The binder, a small helical protein of 72 residues, covered a largely helical surface of a bacterial phage infection protein. This surface combined small alanines and glycines with a leucine- and methionine-rich patch, and was bordered by glutamates and a loop.

Target sequence: MARVGELDGSALPADLQTLWKTFSTPPRDFTNQVRVLAHSPDAFRHLYGLIEALRSSPSLSPRLIEIAVVTTSRVNACPYCVGHHGAALAAHGLEPETIENILEPDVPGLSEKERLVRDYARLVSERAWGIRDSVFEDLSKHFDEREIVELTVRIGLCTLFNKFNQALQIDAETSLMTMLSGSGLEAGEGMPTSPARTNDKTSREEAQ

Starting binder sequence: GLSRAEEIFDFVSSLAEEAISKNDKEEMKKIAAYIKKEIEKLEKSGNDSEEDEDLKMFLRKLLYVLYAQLKQ

Predicted complex (target, then binder):
């Protein structure tokens, strides 16, 4: 399945245990990706640390980011990423059919601003070297320079993980609650914590 | 006891997990239809309680997961 061994959190230094837990448990459970990235503590620290820094000081709405990330993941053909981020986007009210067909030019369910983000993410992913000035003129009507830079960083970071996951053959997650987890958003946090609703063996404390 | 939202969450989660583990496509379709009806009820009620919003977000996520499984 994965091309390299899957490590657990004990393989990481003590100061990375909080990041490991953040990305290996709901609501941001990317366990199979996390277990592979753990082979490189420096990459682990700085890639997940960057995600956390951008989340704690966001310039863009979570829904806009997920539109960009799902679009990028579809262009790069990363089913692991589409699964996780598609669920997060659905939680923000986008219909499953819209998410499935997000690359269709006239897909219904996107606002004008959202369509610009989808189109930009597609262009960056397909041919960043060929983006016309008019695309940036349109983006500038809705976004300031910090927002455009951060959007571009999020698309690039998504691309890094898309290629990482595919090159190393990261397995699909097996539990329903892990399948529902998405990175970068609090999507799926809503119900009272329900560890007993997963196949996680540590959830017995809530049984009665 | 459980609130109505918690009951729906428990019921749907249990059914979906079993159907997915068995790759039971007919059961997945039934669960998806049930979820669509529950989302419609929540939207029509106009209730903005935190618990009902949380249930609606969960149901949307689960519906997306089921559609992805049915496509495979």
């Amino acid at each position: 399945m994965a091309r390299v061994g899957e490590l657990d959190g004990s393989a990481l230094p003590a100061d990375l245990q909080t990041l490991w837990k953040t990305f290996s448990t709901p609501p941001r459970d990317f366990t199979n990706q996390v277990r592979v990235l753990a082979h490189s503590p420096d990459a682990f620290r700085h890639l997940y640390g960057l995600i956390e820094a951008l989340r704690s000081s966001p310039s863009l709405s979570p829904r806009l980011i997920e539109i960009a990330v799902v679009t990028t993941s579809r262009v790069n053909a990363c089913p692991y990423c589409v699964g996780h981020h598609g669920a997060a986007l659905a939680a923000h009210g986008l219909e499953p059919e819209t998410i499935e067909n997000i690359l269709e030019p006239d897909v219904p369910g996107l606002s004008e601003k959202e369509r610009l983000v989808r189109d930009y993410a597609r262009l960056v992913s397909e041919r960043a070297w060929g983006i016309r000035d008019s695309v940036f003129e349109d983006l500038s009507k809705h976004f300031d320079e910090r927002e455009i830079v951060e959007l571009t960083v999020r698309i690039g970071l998504c691309t890094l993980f898309n290629k990482f996951n595919q090159a190393l053959q990261i397995d699909a997650e097996t539990s329903l609650m892990t399948m529902l987890s998405g990175s970068g958003l609090e999507a799926g946090e809503g119900m009272p914590t329900s560890p007993a609703r997963t196949n996680d063996k540590t959830s017995r404390e809530e049984a009665q | 006891g459980l609130s109505r939202a918690e009951e729906i969450f428990d019921f749907v989660s249990s059914l979906a997990e079993e159907a997915i583990s068995k790759n039971d496509k007919e059961e997945m379709k039934k669960i998806a239809a049930y979820i669509k009806k529950e989302i419609e009820k929540l939207e029509k009620s106009g209730n903005d309680s935190e618990e009902d919003e949380d249930l609606k977000m969960f149901l949307r996520k689960l519906l997306y997961v089921l559609y992805a499984q049915l496509k495979q």

In the starting model, the binder's third helix made most of the contacts, running across target Gly86 to Glu100 and reaching Leu176, Leu180 and Met191. Its first helix added contacts with Leu176, Met177 and Met191. All structures and binding outcomes here came from computation, and none was measured. Each mutant was built from, and compared with, the best design up to that point, called the working design.

## Mutant 1: Y64G

With Y64G, the modelled interaction became much weaker. Binder Tyr64 had rested against target Gly86, Ala87, Ala90, Pro96 and Ile99, and hydrogen bonded to the backbone of Val82. The mutant could not be placed reliably on the target. Small residues leave room for an aromatic ring to lie close against a helix, so removing the ring probably emptied a central site. Glycine also tends to destabilize helices.

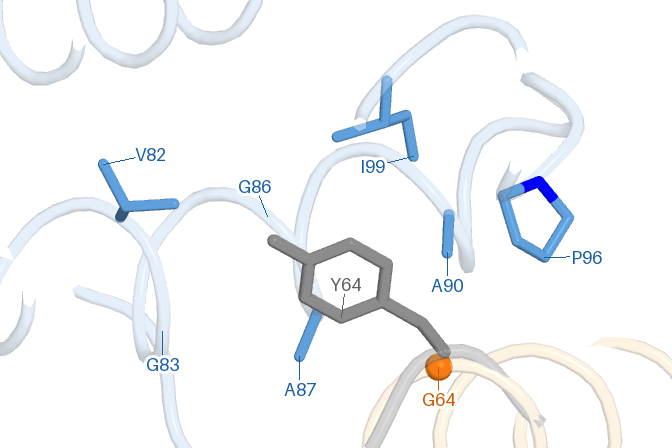
Y64G is overlaid on the earlier pose near target Val82, Gly86, Ala90 and Pro96, with the old side chain gray, the new residue orange and the target's residues blue. Each close-up shows one of several predicted models, with close polar atoms joined by dashes; some don't hold up in repeat predictions, and the text doesn't count them.

## Mutant 2: A5F, F9E, L55T, R60Q

Together, A5F, F9E, L55T and R60Q were predicted to impair binding. Binder Phe9 and Leu55 had contacted target Met191, which Ala5 only grazed, while Arg60 lay against Ala90 and Gly93. No dependable pose emerged. Glutamate and threonine may have been poorer partners for the nonpolar methionine, but no single replacement could be blamed.

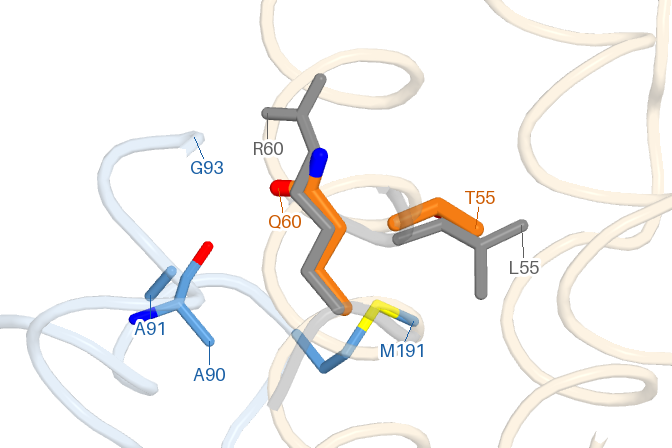
R60Q and L55T are overlaid on the earlier pose beside target Ala90, Ala91, Gly93 and Met191.

## Mutant 3: F9Y

F9Y was predicted to be tolerated, with no clear gain. Binder Phe9 had touched target Met177 and Met191. Tyrosine kept Met191, exchanged Met177 for Pro192 and Thr193, and hydrogen bonded to the Thr193 backbone. The new contacts perhaps only offset the lost one, and the working design kept phenylalanine.

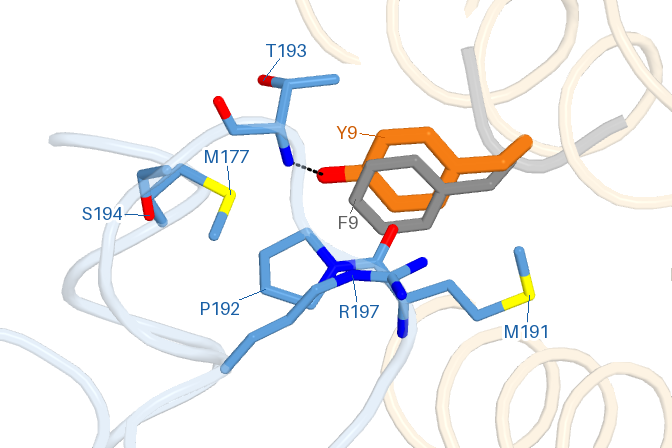
F9Y is shown with target Met177, Met191, Pro192 and Thr193.

## Mutant 4: R60K

R60K made the binder far less likely to bind, by the model. Binder Arg60 had lain against target Ala90 and Gly93, near the end of a helix, whereas the lysine mutant had no trustworthy placement. Both side chains are positive, so charge alone could not account for the difference. Their tips differ in shape and hydrogen bonding, but the contacts did not explain so large a loss.

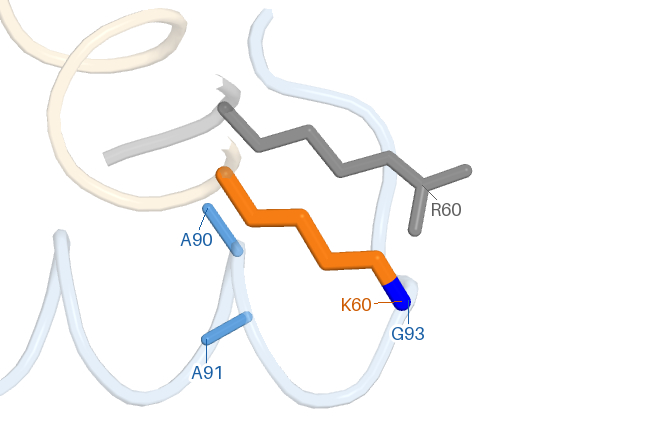
R60K is shown beside target Ala90, Ala91 and Gly93.

## Mutant 5: D10S, E17R, K61L, K71R

The combination of D10S, E17R, K61L and K71R was inferior by the score. Binder Lys61 had contacted target Ala87, Ala91 and Leu180 and hydrogen bonded to the Leu180 backbone. Glu17 had touched Leu176, Lys71 had touched Glu100, and Asp10 had no consistent partner. The mutant's pose was uncertain, so the cost could not be assigned to branched leucine at 61, the charge reversal at 17 or either other replacement.

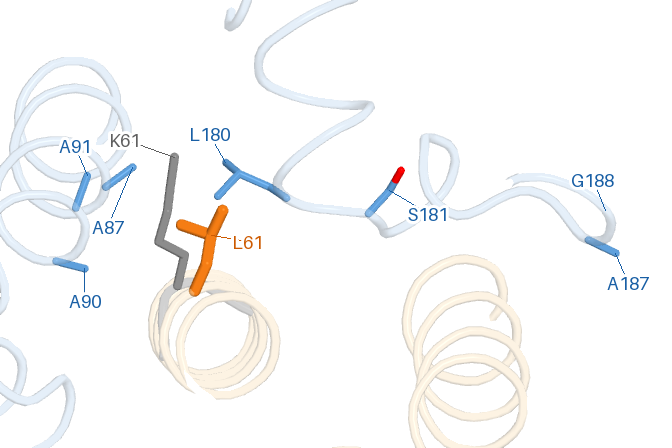
K61L is shown among target Ala87, Ala90, Ala91 and Leu180.

## Mutant 6: F9R, E17K, R60W, L62I

The modelled interaction weakened with F9R, E17K, R60W and L62I. Binder Glu17 and Leu62 had both met target Leu176, Phe9 had met the methionines, and Arg60 had met Ala90 and Gly93. The model again settled on no reliable arrangement. Positive charges beside the nonpolar patch were one possible cause, and the bulk of tryptophan was another.

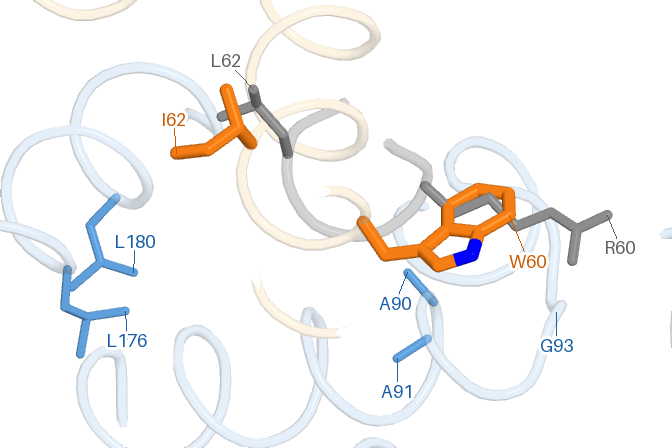
R60W and L62I are shown with target Ala90, Gly93, Leu176 and Leu180.

## Mutant 7: A16L, D54E, R60H, L62W

A16L, D54E, R60H and L62W were predicted to be very damaging as a set. Binder Leu62 had contacted target Leu176, with Ala16 at its fringe, while Asp54 touched Met191 and Arg60 touched Ala90 and Gly93. Enlarging both residues near Leu176 may have crowded that site, although there was no credible new pose to check this against.

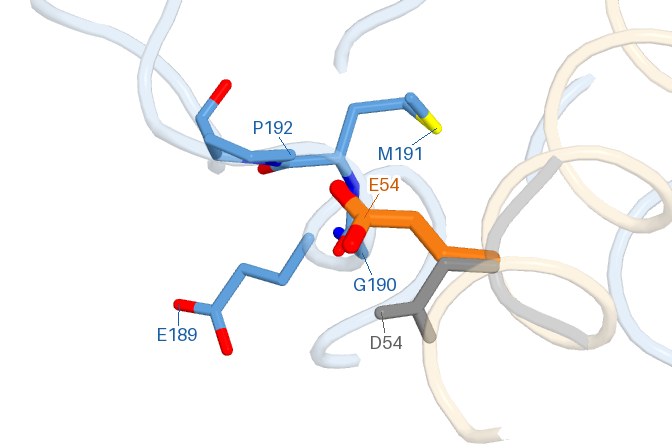
D54E is overlaid on the earlier pose beside target Glu189, Gly190, Met191 and Pro192.

## Mutant 8: A5S, E17R, L63V, Y67D

Making A5S, E17R, L63V and Y67D was predicted to impair binding severely. Binder Leu63 and Tyr67 had lain against target Pro96, and Tyr67 also contacted and hydrogen bonded to Glu97. Glu17 had touched Leu176, and Ala5 had brushed Met191. The mutant's position was unresolved. Y67D was a plausible culprit, since it removed a ring from the proline and put negative charge near target glutamates, but it was not tested alone.

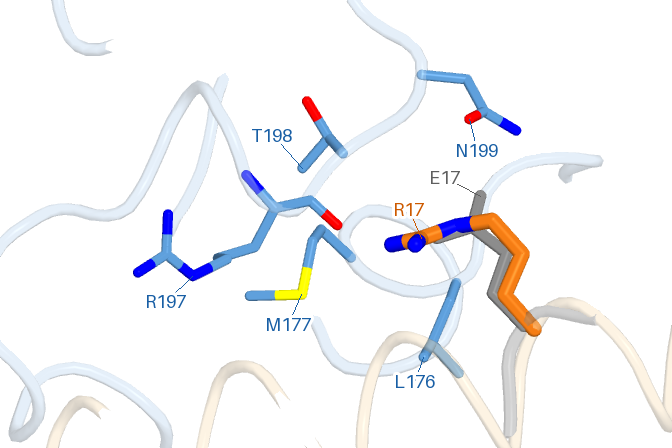
E17R is overlaid on the earlier pose near target Leu176, Met177 and Arg197.

## Mutant 9: E51I

E51I was predicted to improve binding, and the mutant became the working design. Binder residue 51 only skimmed target Met191 both before and after, and Arg60 lost its contact with Ala90. The contacts therefore did not explain the gain. Removing a negative charge near a loop containing target Glu189 might have helped.

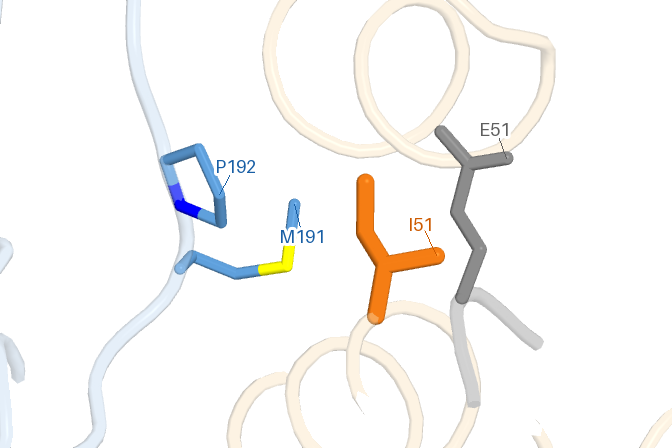
E51I is shown near target Met191 and Pro192.

## Mutant 10: F11Y

F11Y left the modelled interaction essentially unchanged. Neither ring at binder position 11 touched the target consistently, so the added hydroxyl apparently had little to act on. Binder Arg60 picked up a contact with target Ala91, but the working design stayed as it was.

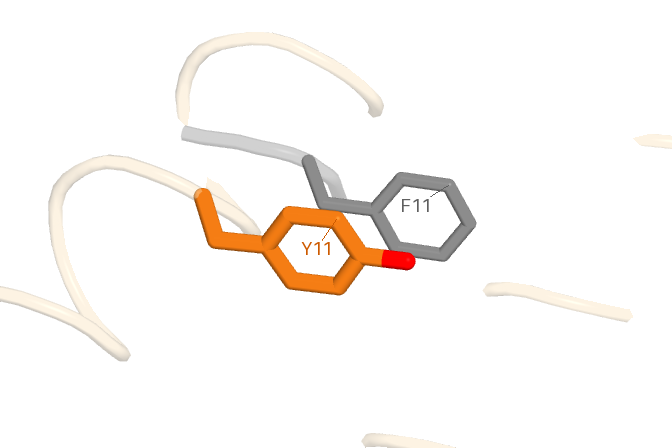
F11Y is shown with no target residue close enough to be drawn.

## Mutant 11: D10N, S14D

With D10N and S14D, the binder was about as likely to bind as before, by the model. Binder residue 10 lost a marginal contact with target Ser194. Asp14 formed a salt bridge with target Arg197, where serine had no steady partner, and binder Arg60 gained Ala90 and Ala91. Exposed salt bridges often add little because water competes for both charges, which may have applied here. This mutant was not kept.

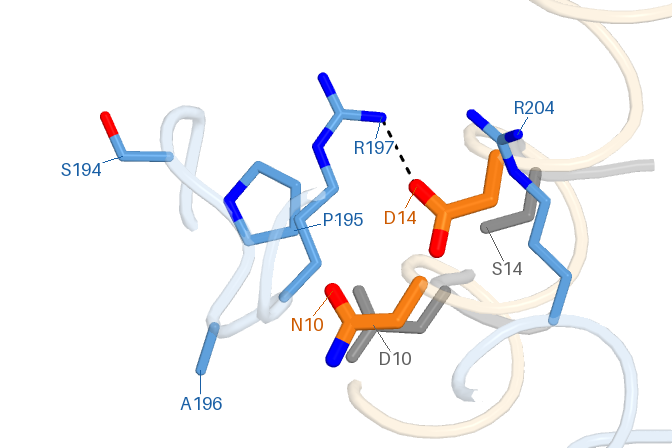
D10N and S14D are shown near target Ser194, Ala196 and Arg197.

## Mutant 12: F11Y, D54N, R60Q, L63N

F11Y, D54N, R60Q and L63N gave a design that was superior by the score, and all were carried forward. Binder Asp54 had rested on target Gly190 and Met191, whereas Asn54 hydrogen bonded to the Gly188 backbone. Unlike aspartate, asparagine can donate a hydrogen bond from its side chain, which may have suited this loop.

At binder position 60, glutamine contacted Ala91 where arginine had contacted Gly93. Asn63 kept only a light touch on Pro96, and Tyr11 remained off the interface. F11Y alone had been neutral, suggesting that the gain lay among the other three. R60Q had also appeared in the weaker mutant 2, a reminder that a group's outcome need not describe each member.

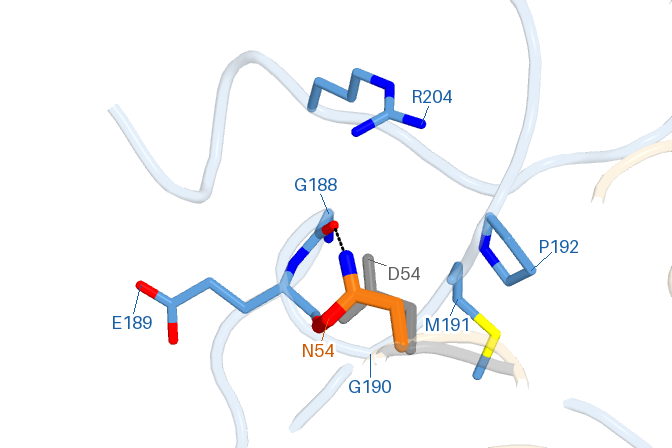
D54N is shown beside target Gly188, Gly190 and Met191.

## Mutant 13: Q69F, K71A

Q69F with K71A was predicted to be neutral and was not adopted. Binder position 69 had no steady target contact with either side chain, and alanine at 71 gave up only a faint contact with target Glu100. Elsewhere, binder Glu17 gained Leu176, Val65 gained Leu180 and Asn54 bonded to the Gly190 backbone, while Lys61 lost its packing against Ser183. Both replaced positions appeared peripheral.

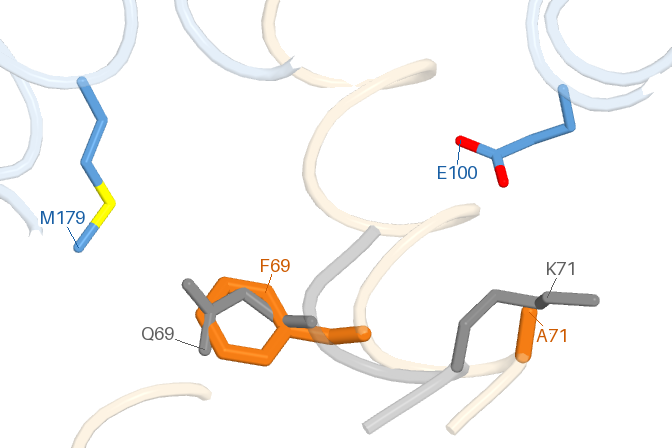
K71A and Q69F are shown with target Glu100 and Met179.

## Mutant 14: E6F, S13W, N54S, L62F

The modelled interaction was far weaker after E6F, S13W, N54S and L62F. Binder Phe6 added target Met191 to an existing Pro192 contact. Trp13 reached Met177 and Thr193 to Pro195, where serine had just grazed Leu176, and Phe62 pressed more closely on Leu176 and Leu180 than leucine had.

However, Ser54 lacked the hydrogen bond to Gly188, the pose shifted, and binder Phe58 lost Leu180. The larger rings may have gained their contacts by displacing the binder from a better fit.

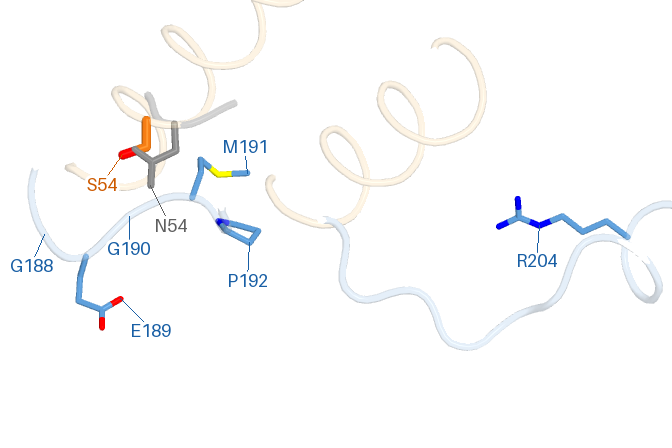
N54S is shown beside target Gly188, Glu189 and Met191.

## Mutant 15: I51W, N54T, Q60Y, K71F

The mutant carrying I51W, N54T, Q60Y and K71F was greatly inferior by the score. Binder Thr54 contacted target Pro192 in place of asparagine's hydrogen bond to Gly188. Tyr60 added Ala90 to the Ala91 contact, Trp51 grazed Pro192 where isoleucine had no steady partner, and Phe71 lost the faint Glu100 contact. The pose also moved. As in mutant 14, added aromatic bulk coincided with losing Asn54, so their effects could not be separated.

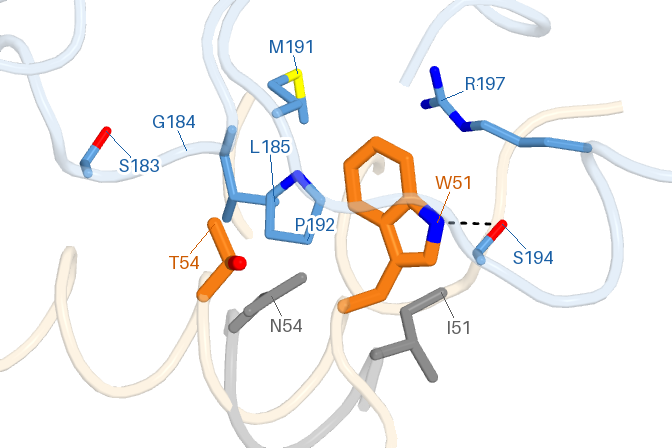
N54T and I51W are shown near target Leu185, Met191 and Pro192.

## Mutant 16: S14D, K61A

S14D and K61A made the modelled interaction much stronger, and both entered the working design. Binder Lys61 had contacted target Ala87, Ala91, Leu180, Ser183 and Leu185, with a hydrogen bond to Ser183. Alanine kept only Ala87 and Ala91. The pose shifted, and binder Gln60 hydrogen bonded to the Ala91 backbone, Tyr67 hydrogen bonded to Glu100, and Glu17 contacted Leu176.

Position 14 had no steady contact before or after, and S14D had been part of the neutral mutant 11. K61A was therefore the likelier cause, though it was never isolated. A methyl group may have let the helices sit together more comfortably than lysine or the leucine of mutant 5 allowed.

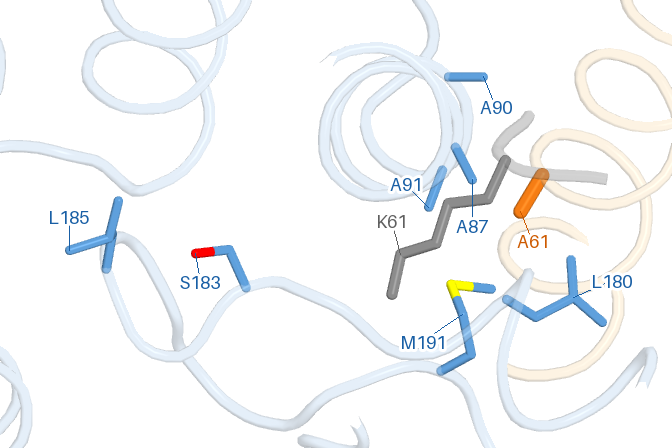
K61A is shown with target Ala87, Ala91, Leu180 and Ser183.

## The final design

Mutant 16 was the best design overall. It carried F11Y, S14D, E51I, D54N, R60Q, K61A and L63N, had a confidently modelled interface, and was predicted to bind far better than the start.

Final binder sequence: GLSRAEEIFDYVSDLAEEAISKNDKEEMKKIAAYIKKEIEKLEKSGNDSEIDENLKMFLQALNYVLYAQLKQ

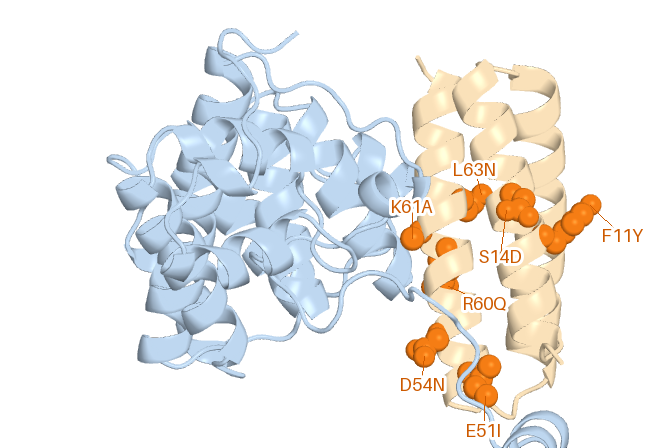
The whole final complex is shown with the target pale blue, the binder pale orange and the side chains that differ from the start as orange spheres.

## What the predictions favored

The predictions favored an interface carried by the binder's third helix. Tyr64 supplied a ring over target Gly86, Ala87, Ala90, Pro96 and Ile99, and Tyr67 combined contact with Pro96 and hydrogen bonding to the acidic edge. Nonpolar Phe58, Leu62 and Val65 covered target Leu176 and Leu180, and Met57 met Ala91. From the first helix, Glu17 touched Leu176, and position 9 accepted phenylalanine or tyrosine beside the loop.

The best design had a small side chain at 61, facing target Ala87 and Ala91, and a neutral hydrogen-bonding glutamine at 60. It also had asparagine at 54, although that residue held no steady contact in the final pose. These preferences came from grouped replacements, whereas the benefit of isoleucine over glutamate at 51 was seen alone.

The clearest things to avoid were glycine at 64 and, in the starting context, lysine at 60. With less certainty, the predictions disfavored charge at 9, positive charge at 17, aspartate at 67 and large rings at 60 or 62. Extra contacts from several bulky replacements were no substitute for a close fit against the target's helices.